# Antibody recognition of a Lactococcus helix-turn-helix protein

The surface that the starting antibody Fv covers on its target, a helix-turn-helix domain-containing protein from Lactococcus, has two main parts. The heavy chain (HC) lies over a charged helix and the phenylalanine-bearing loop that follows it, while the light chain (LC) runs along a largely polar helix nearer the N-terminus. All structures and binding effects described here are computed predictions, not measurements.

Target sequence: MKKENIVNANNRELQNFREYKNYSRYEMATKLEFSKSMYEKIELGFRNPSYNFLLKLKESFPDFDINLLFS

Starting Fv: VH: QVQLVESGPGLVQPSQSLSITCTVSGFSLSDYLVHWVRQSPGKGLEWLGVIDRDGYIKYNAAFISRLSITKDNSKSQVFFKMNSLQPNDTAVYYCDRDDWDRSTPDYWGQGTLVTVSA VL: DVLMTQSPLSLPVSLGDQASISCRSSQTLVTPFGIVYLEWYLQKPGQSPKLLIYKNSNRDYGVPDRFSGSGSGTDFTLKISRVEAEDLGVYYCFQHFFIPNTFGGGTKLEIK

Folding the sequences together gives this model.
Amino acid sequence: MKKENIVNANNRELQNFREYKNYSRYEMATKLEFSKSMYEKIELGFRNPSYNFLLKLKESFPDFDINLLFS
Amino acid sequence: QVQLVESGPGLVQPSQSLSITCTVSGFSLSDYLVHWVRQSPGKGLEWLGVIDRDGYIKYNAAFISRLSITKDNSKSQVFFKMNSLQPNDTAVYYCDRDDWDRSTPDYWGQGTLVTVSA
Amino acid sequence: DVLMTQSPLSLPVSLGDQASISCRSSQTLVTPFGIVYLEWYLQKPGQSPKLLIYKNSNRDYGVPDRFSGSGSGTDFTLKISRVEAEDLGVYYCFQHFFIPNTFGGGTKLEIK
């Protein structure tokens, strides 16, 4: 199986934003309408955000610059 | 109470594979991440990778082609395998617990010295 | 990779002195939201590293208040207000904002 790091693996921008908002990962996942497990993997850089995740992020947090997740 | 113990072969011949087992106690691998770090006189401390609660991994890109990290939560063990060792891979190898609440490595094992003969 | 450069490499002190250890990153570790993923570790001879400071300025459990971390941007400092014999060893800074996570080269705090 080919091993590659995923797109947001090199930074903690989403984690930094969540901690700034003083949300737990569970609270953040709930606001974005994702499971806690899926949110955690995206935040910690173990999975790429889906298109739906990015849309929910933009809708729920227009003050977060989603371009920070891309390089 | 929290403990990580690395168990490795000590001596490895060049081009052989290294296998190290990290056995943990005082916490559950289903709740914490585990990092691997090595320390050598020439390169200091080098981060090698991390495995999450469910077994997903991030690797240091410099090692990704020859490194595999796996685990078995029910055995409280994390497995480190690195292929194609050379003398400059001689180092003390550590496993570390990532403190979920603070998001930082907080407990380190005592480390295991791996020597790759010339 | 983010290069973490520590200075000095060796810091000889007398007991009771103040000590200051510098860590510089090749990229900014300060984000728009202000949290800095930088730690300080102390490695005493024959031991594995132990966490002193997490997220730049927070002391780990049991760490005396004579230790303080500060800094911003690319420039970070660990200060020890009165050095005691138990403080001797090698200090490492560590960033985990970027992958790969990276350590500084170390600063040895030793007796003059």

Numbering is sequential along each chain and follows no antibody scheme. Binder residues are marked HC or LC, and unmarked residues belong to the target. Each trial modifies the working design, the best found up to that point.

## Trial 1. HC Y56D

Introduced into the starting Fv, HC Y56D leaves predicted binding about the same and is not kept. In CDR-H2, HC Tyr56 lies against Lys41, Phe46 and Arg47 and hydrogen-bonds to Arg47. Aspartate still touches Phe46 and forms salt bridges with the basic residues, so charge pairing may roughly compensate for the lost ring.

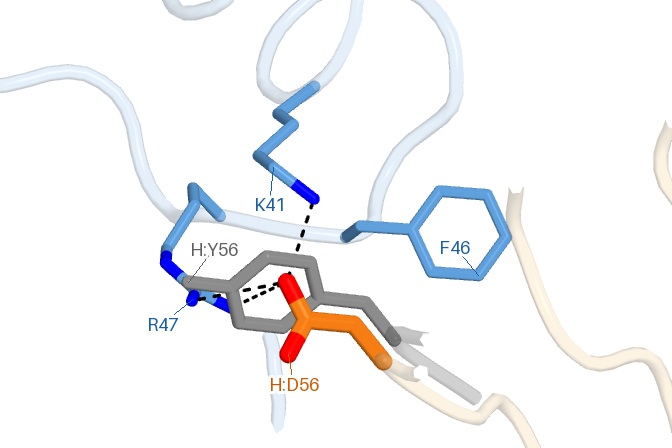
HC Y56D is shown with the old side chain gray, the new one orange, and target Lys41, Phe46 and Arg47 blue. Each close-up shows one of several predicted models, with close polar atoms joined by dashes; the text goes by what most predictions agree on, which may be fewer bonds.

## Trial 2. HC L33G

The HC L33G mutant is classed as affinity-reducing in the predictions. HC Leu33, in CDR-H1, rests on Phe46. The glycine variant cannot be placed reliably, but removing hydrophobic cover from that ring is a plausible cost. Leucine stays.

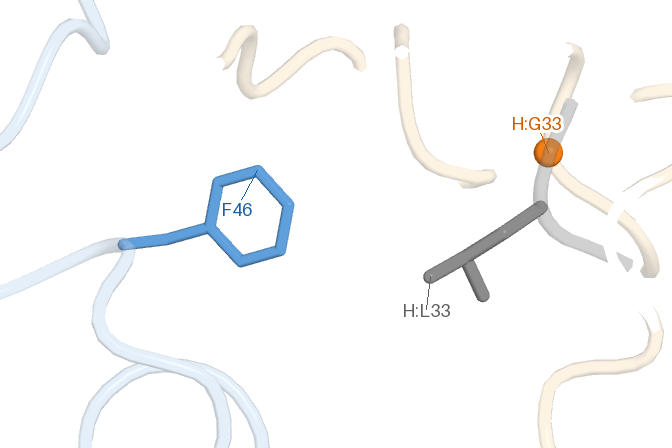
HC L33G is shown beside target Phe46.

## Trial 3. HC Y56D/W100T with LC T31A

After HC Y56D/W100T and LC T31A, the binder is expected to show a large gain in affinity, and it becomes the working design. HC Asp56 again pairs with Lys41 and Arg47. In CDR-H3, HC Trp100 spans Arg25, Glu40 and Leu44, whereas threonine touches Leu44 and makes a backbone hydrogen bond to Arg25. Neighbouring HC Asp101 gains a salt bridge to Arg25, perhaps because the bulky indole is gone.

In CDR-L1, alanine preserves the packing of LC Thr31 against Asn16 but loses its hydrogen bond. Since HC Y56D alone changes little, the gain appears to need at least one of the other mutations, though their contributions cannot be separated.

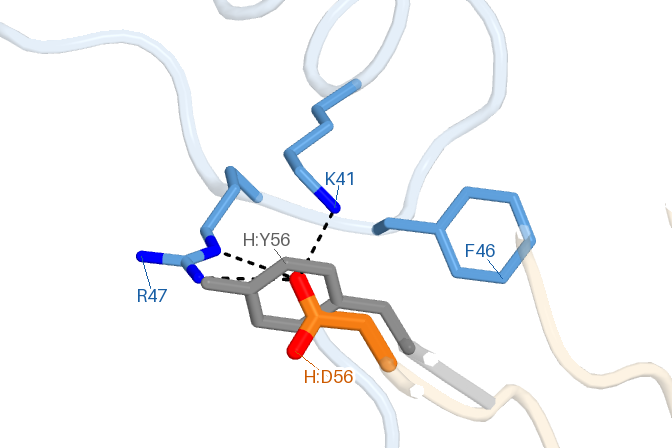
HC Y56D is shown with target Lys41, Phe46 and Arg47.

## Trial 4. LC I99L

Swapped into the working design, LC I99L scarcely alters modelled binding and is set aside. LC Ile99, in CDR-L3, contacts Ala9 and Asn10 and shares a main-chain hydrogen bond with the latter. Leucine loses that bond but extends the packing to Asn8, apparently an even exchange.

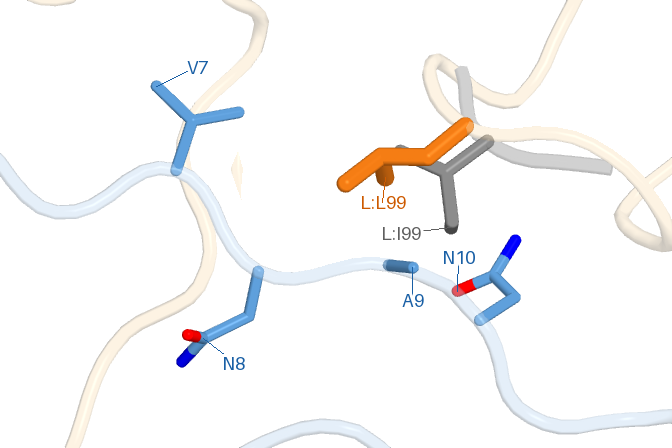
LC I99L is shown with target Val7, Asn8, Ala9 and Asn10.

## Trial 5. HC K58E

HC K58E is predicted to be strongly affinity-reducing and is discarded. HC Lys58, in CDR-H2, hydrogen-bonds to the Leu44 backbone and lies along Gly45 and Phe46. Glutamate only grazes this loop, the binder shifts, and HC contacts with Glu4 and Asn5 disappear. A carboxylate cannot donate a hydrogen bond to a backbone carbonyl, so the mutation probably removes an anchor.

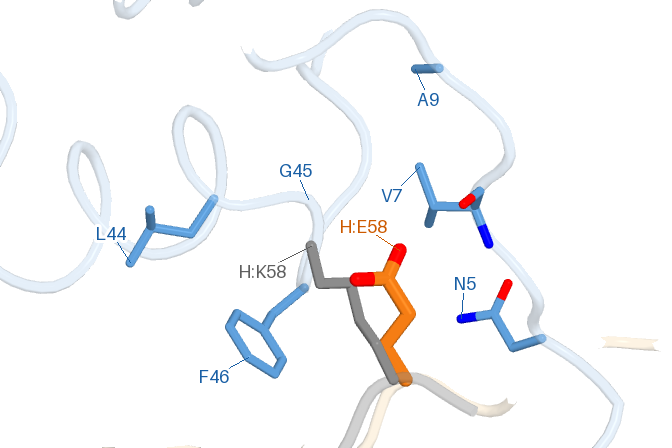
HC K58E is shown with nearby target residues, including Leu44, Gly45 and Phe46.

## Trial 6. HC V50M

With HC V50M, the binder shows a large loss in computed affinity, so valine remains. Both side chains contact Phe46 from CDR-H2. Elsewhere, HC Lys58 gains a hydrogen bond to the Ala9 backbone and HC Tyr59 loses one to Asn5. These changes hardly explain so large a penalty, although the longer methionine may crowd the ring.

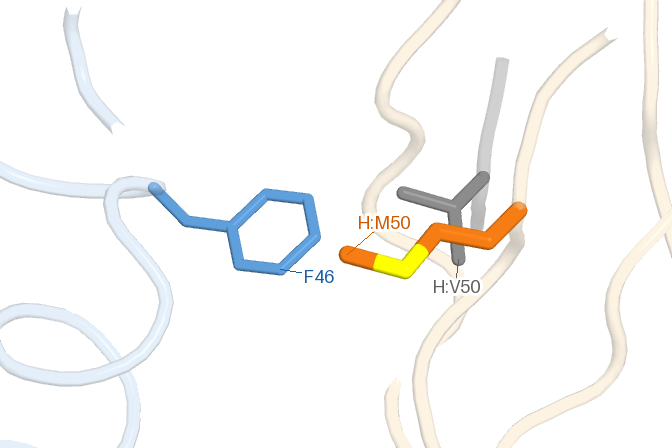
HC V50M is shown next to target Phe46.

## Trial 7. HC S103Q

Placed in the working design, HC S103Q impairs predicted binding and is dropped. HC Ser103, in CDR-H3, hydrogen-bonds to Gln15 and, through its backbone, to Arg12. Glutamine keeps the Gln15 bond, adds one to Arg25 and reaches Leu44, but merely rests against Arg12. The added contacts may not repay the lost bond and the cost of confining a flexible side chain.

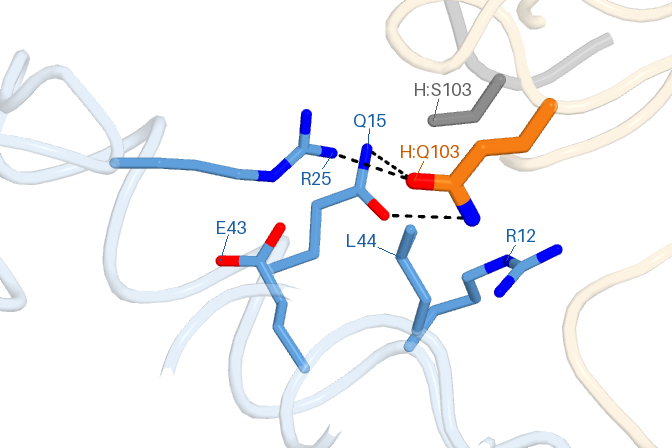
HC S103Q is shown among target Arg12, Gln15, Arg25, Glu43 and Leu44.

## Trial 8. LC F97K

The LC F97K mutant is modelled as roughly affinity-neutral and is not retained. LC Phe97, in CDR-L3, covers Asn11, Arg12 and Glu13, with a main-chain hydrogen bond to Arg12. Lysine keeps the Arg12 packing and forms a salt bridge with Glu13, which, with new contacts elsewhere to Gln15 and Asn8, may offset what is lost.

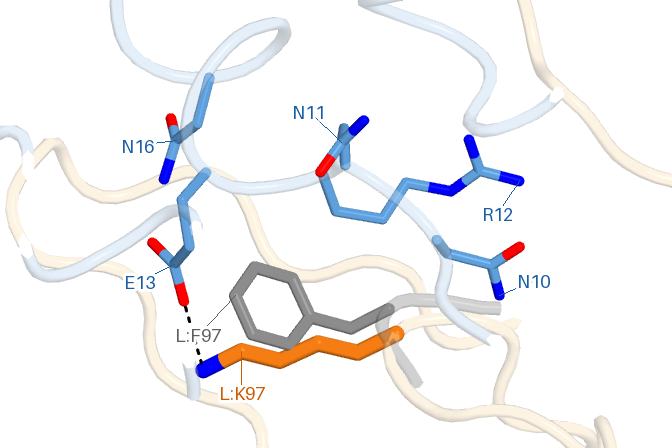
LC F97K is shown with target residues including Asn11, Arg12 and Glu13.

## Trial 9. HC D56T/T100A with LC Y37W

After HC D56T/T100A and LC Y37W, affinity is expected to fall, and none is carried forward. HC Thr56 replaces the salt bridges to Lys41 and Arg47 with a hydrogen bond to Lys41, and HC Ala100 gives up contact with Leu44. In CDR-L1, tryptophan still meets Arg12, Gln15 and Asn16 but lacks the hydrogen bond from LC Tyr37 to Glu19. Any of these losses could contribute.

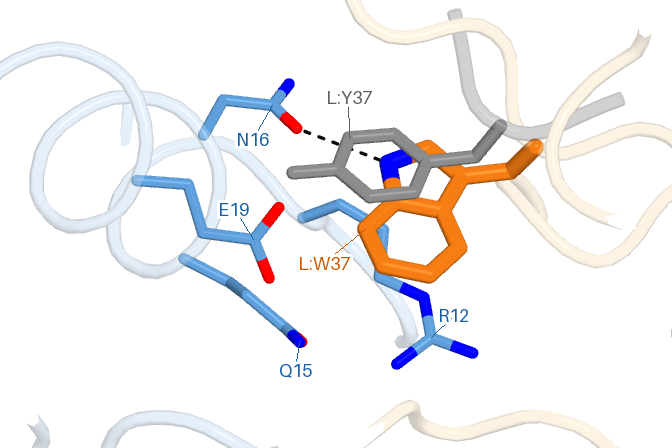
LC Y37W is shown with target Arg12, Gln15, Asn16 and Glu19.

## Trial 10. HC D52M

In the working design, HC D52M severely weakens predicted binding and is rejected. HC Asp52, in CDR-H2, forms a salt bridge with Lys41 and touches Phe46. The methionine variant has no dependable modelled arrangement, so losing the charge pair is a likely but unconfirmed cause.

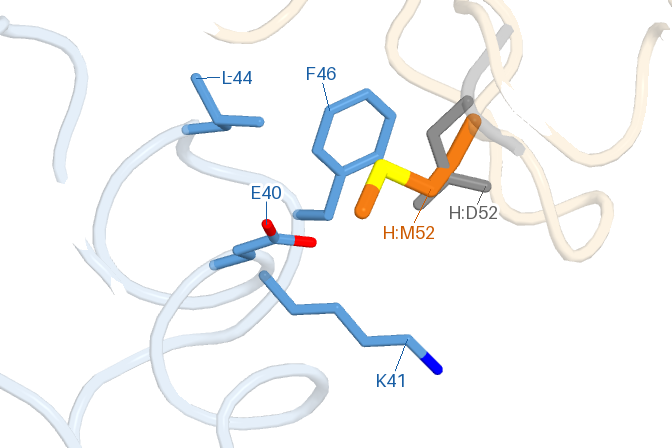
HC D52M is shown with target Glu40, Lys41, Leu44 and Phe46.

## Trial 11. LC F33Y

LC F33Y is computed to be affinity-enhancing and joins the working design. At this CDR-L1 position, phenylalanine and tyrosine both lie against Asn16, Phe17, Tyr20 and Phe64, so the contacts do not explain the gain. The hydroxyl may suit the polar edge of this aromatic patch.

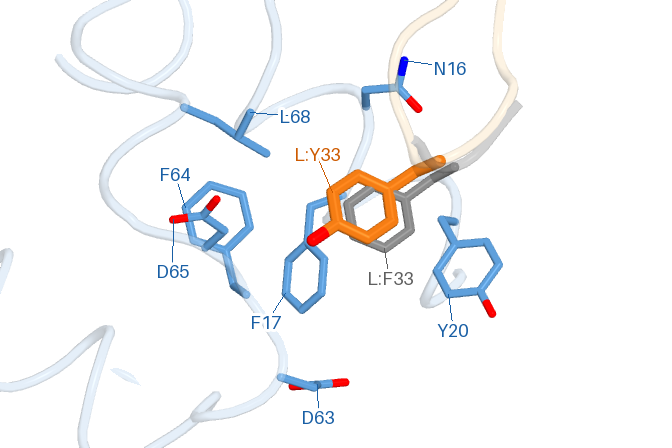
LC F33Y is shown with target residues including Asn16, Phe17, Tyr20 and Phe64.

## Trial 12. HC D101S with LC Y33N/F97Y

With HC D101S and LC Y33N/F97Y, the binder suffers a large predicted loss in affinity, and the set is discarded. HC Ser101 forfeits the Arg25 salt bridge and only brushes Gln15 and Glu19. LC Asn33 hydrogen-bonds to the Asn16 backbone but leaves the aromatic patch, while LC Tyr97 trades the main-chain bond with Arg12 for a hydrogen bond to Glu13. The lost charge pair and ring packing are plausible causes, but neither is tested alone.

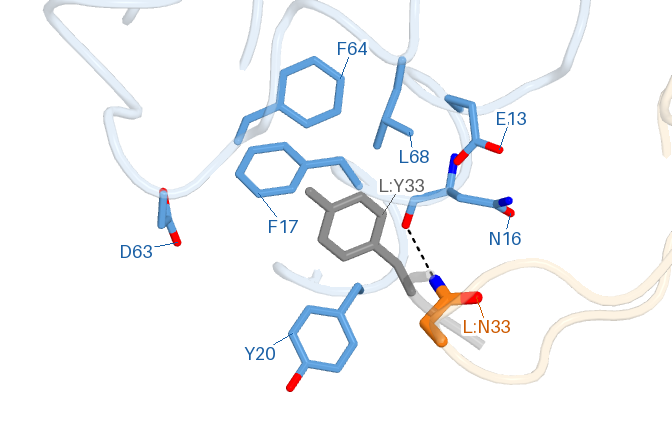
LC Y33N is shown with target residues including Asn16, Phe17, Tyr20 and Phe64.

## Trial 13. LC I35T

Swapped into the working design, LC I35T strengthens modelled binding and is kept. LC Ile35, in CDR-L1, touches Glu19 and bonds to Asn16 through its backbone. Threonine leaves Glu19 and bonds to Asn16 through its side chain, which may better suit these polar surroundings. More distant changes could also matter: HC Lys58 gains hydrogen bonds to Ala9 and Asn10, and HC Asp101 to Gln15, while some LC packing with Asn10, Asn11 and Phe64 is lost.

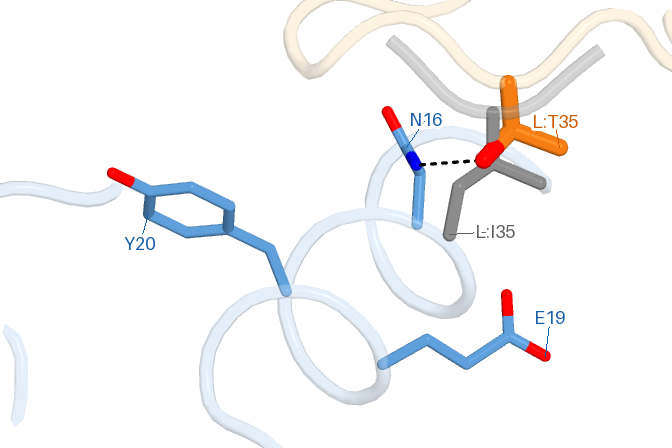
LC I35T is shown with target Asn16, Glu19 and Tyr20.

## Trial 14. HC L33F

The predictions class HC L33F as affinity-reducing, and leucine again stays. Phenylalanine preserves the Phe46 contact and adds Leu44. Because glycine also fares worse, this site seems to prefer a medium-sized aliphatic side chain.

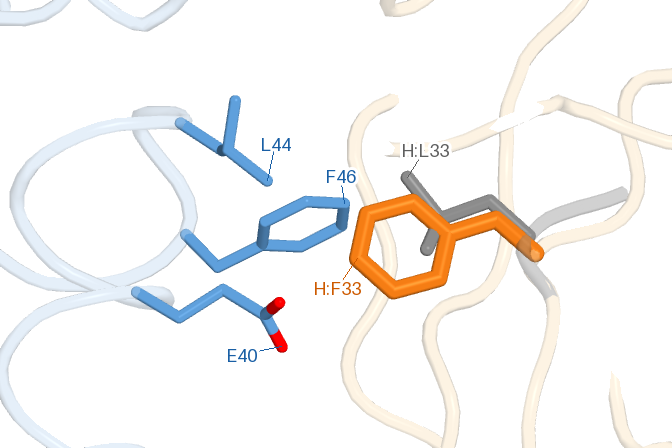
HC L33F is shown with target Glu40, Leu44 and Phe46.

## Trial 15. HC R53K

After HC R53K, expected affinity is about level with that of the working design, which stands unchanged. Arginine and lysine each form a salt bridge from CDR-H2 to Glu40, suggesting that either positive group serves.

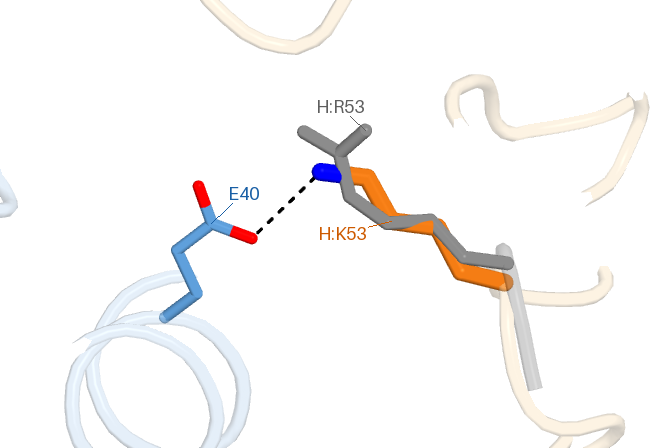
HC R53K is shown opposite target Glu40.

## The final design and the preferences of the target

The best design overall emerges from trial 13 and carries HC Y56D/W100T and LC T31A/F33Y/I35T. It is predicted to bind far better than the starting Fv, through a confidently modelled interface.

Final Fv: VH: QVQLVESGPGLVQPSQSLSITCTVSGFSLSDYLVHWVRQSPGKGLEWLGVIDRDGDIKYNAAFISRLSITKDNSKSQVFFKMNSLQPNDTAVYYCDRDDTDRSTPDYWGQGTLVTVSA VL: DVLMTQSPLSLPVSLGDQASISCRSSQTLVAPYGTVYLEWYLQKPGQSPKLLIYKNSNRDYGVPDRFSGSGSGTDFTLKISRVEAEDLGVYYCFQHFFIPNTFGGGTKLEIK

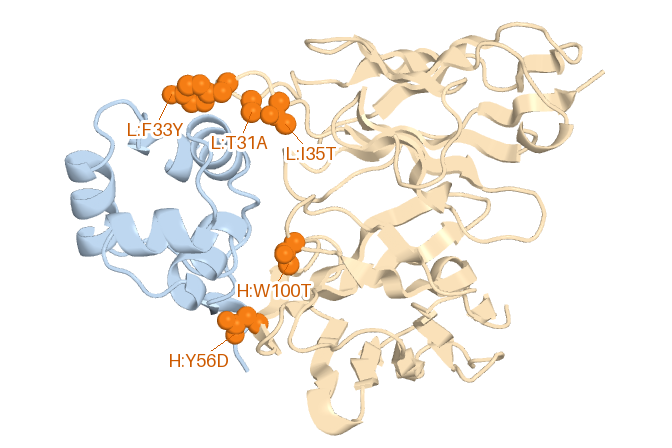
The final complex is shown with the target pale blue, the binder pale orange and the side chains that differ from the start as orange spheres.

The predictions favor a close fit around Phe46, with HC Leu33 and HC Val50 supplying modest aliphatic side chains and HC Lys58 donating a hydrogen bond to the nearby backbone. They also favor complementary charge: acidic HC Asp52, alongside HC Asp54 and HC Asp56, faces Lys41, and either basic residue at HC 53 meets Glu40. Along the helix bearing Asn16, the preferred residues are tyrosine at LC 33, against Phe17 and Tyr20, and a small polar threonine at LC 35. Smaller side chains at HC 100 and LC 31 are supported only in combination with HC Asp56, while LC 97 tolerates lysine and LC 99 leucine.

The changes to avoid, on these predictions, are reversing the charge at HC 58, making HC 52 hydrophobic, stripping the side chain from HC 33, and adding bulk at HC 33, HC 50 or HC 103, even where the larger residue reaches more of the target.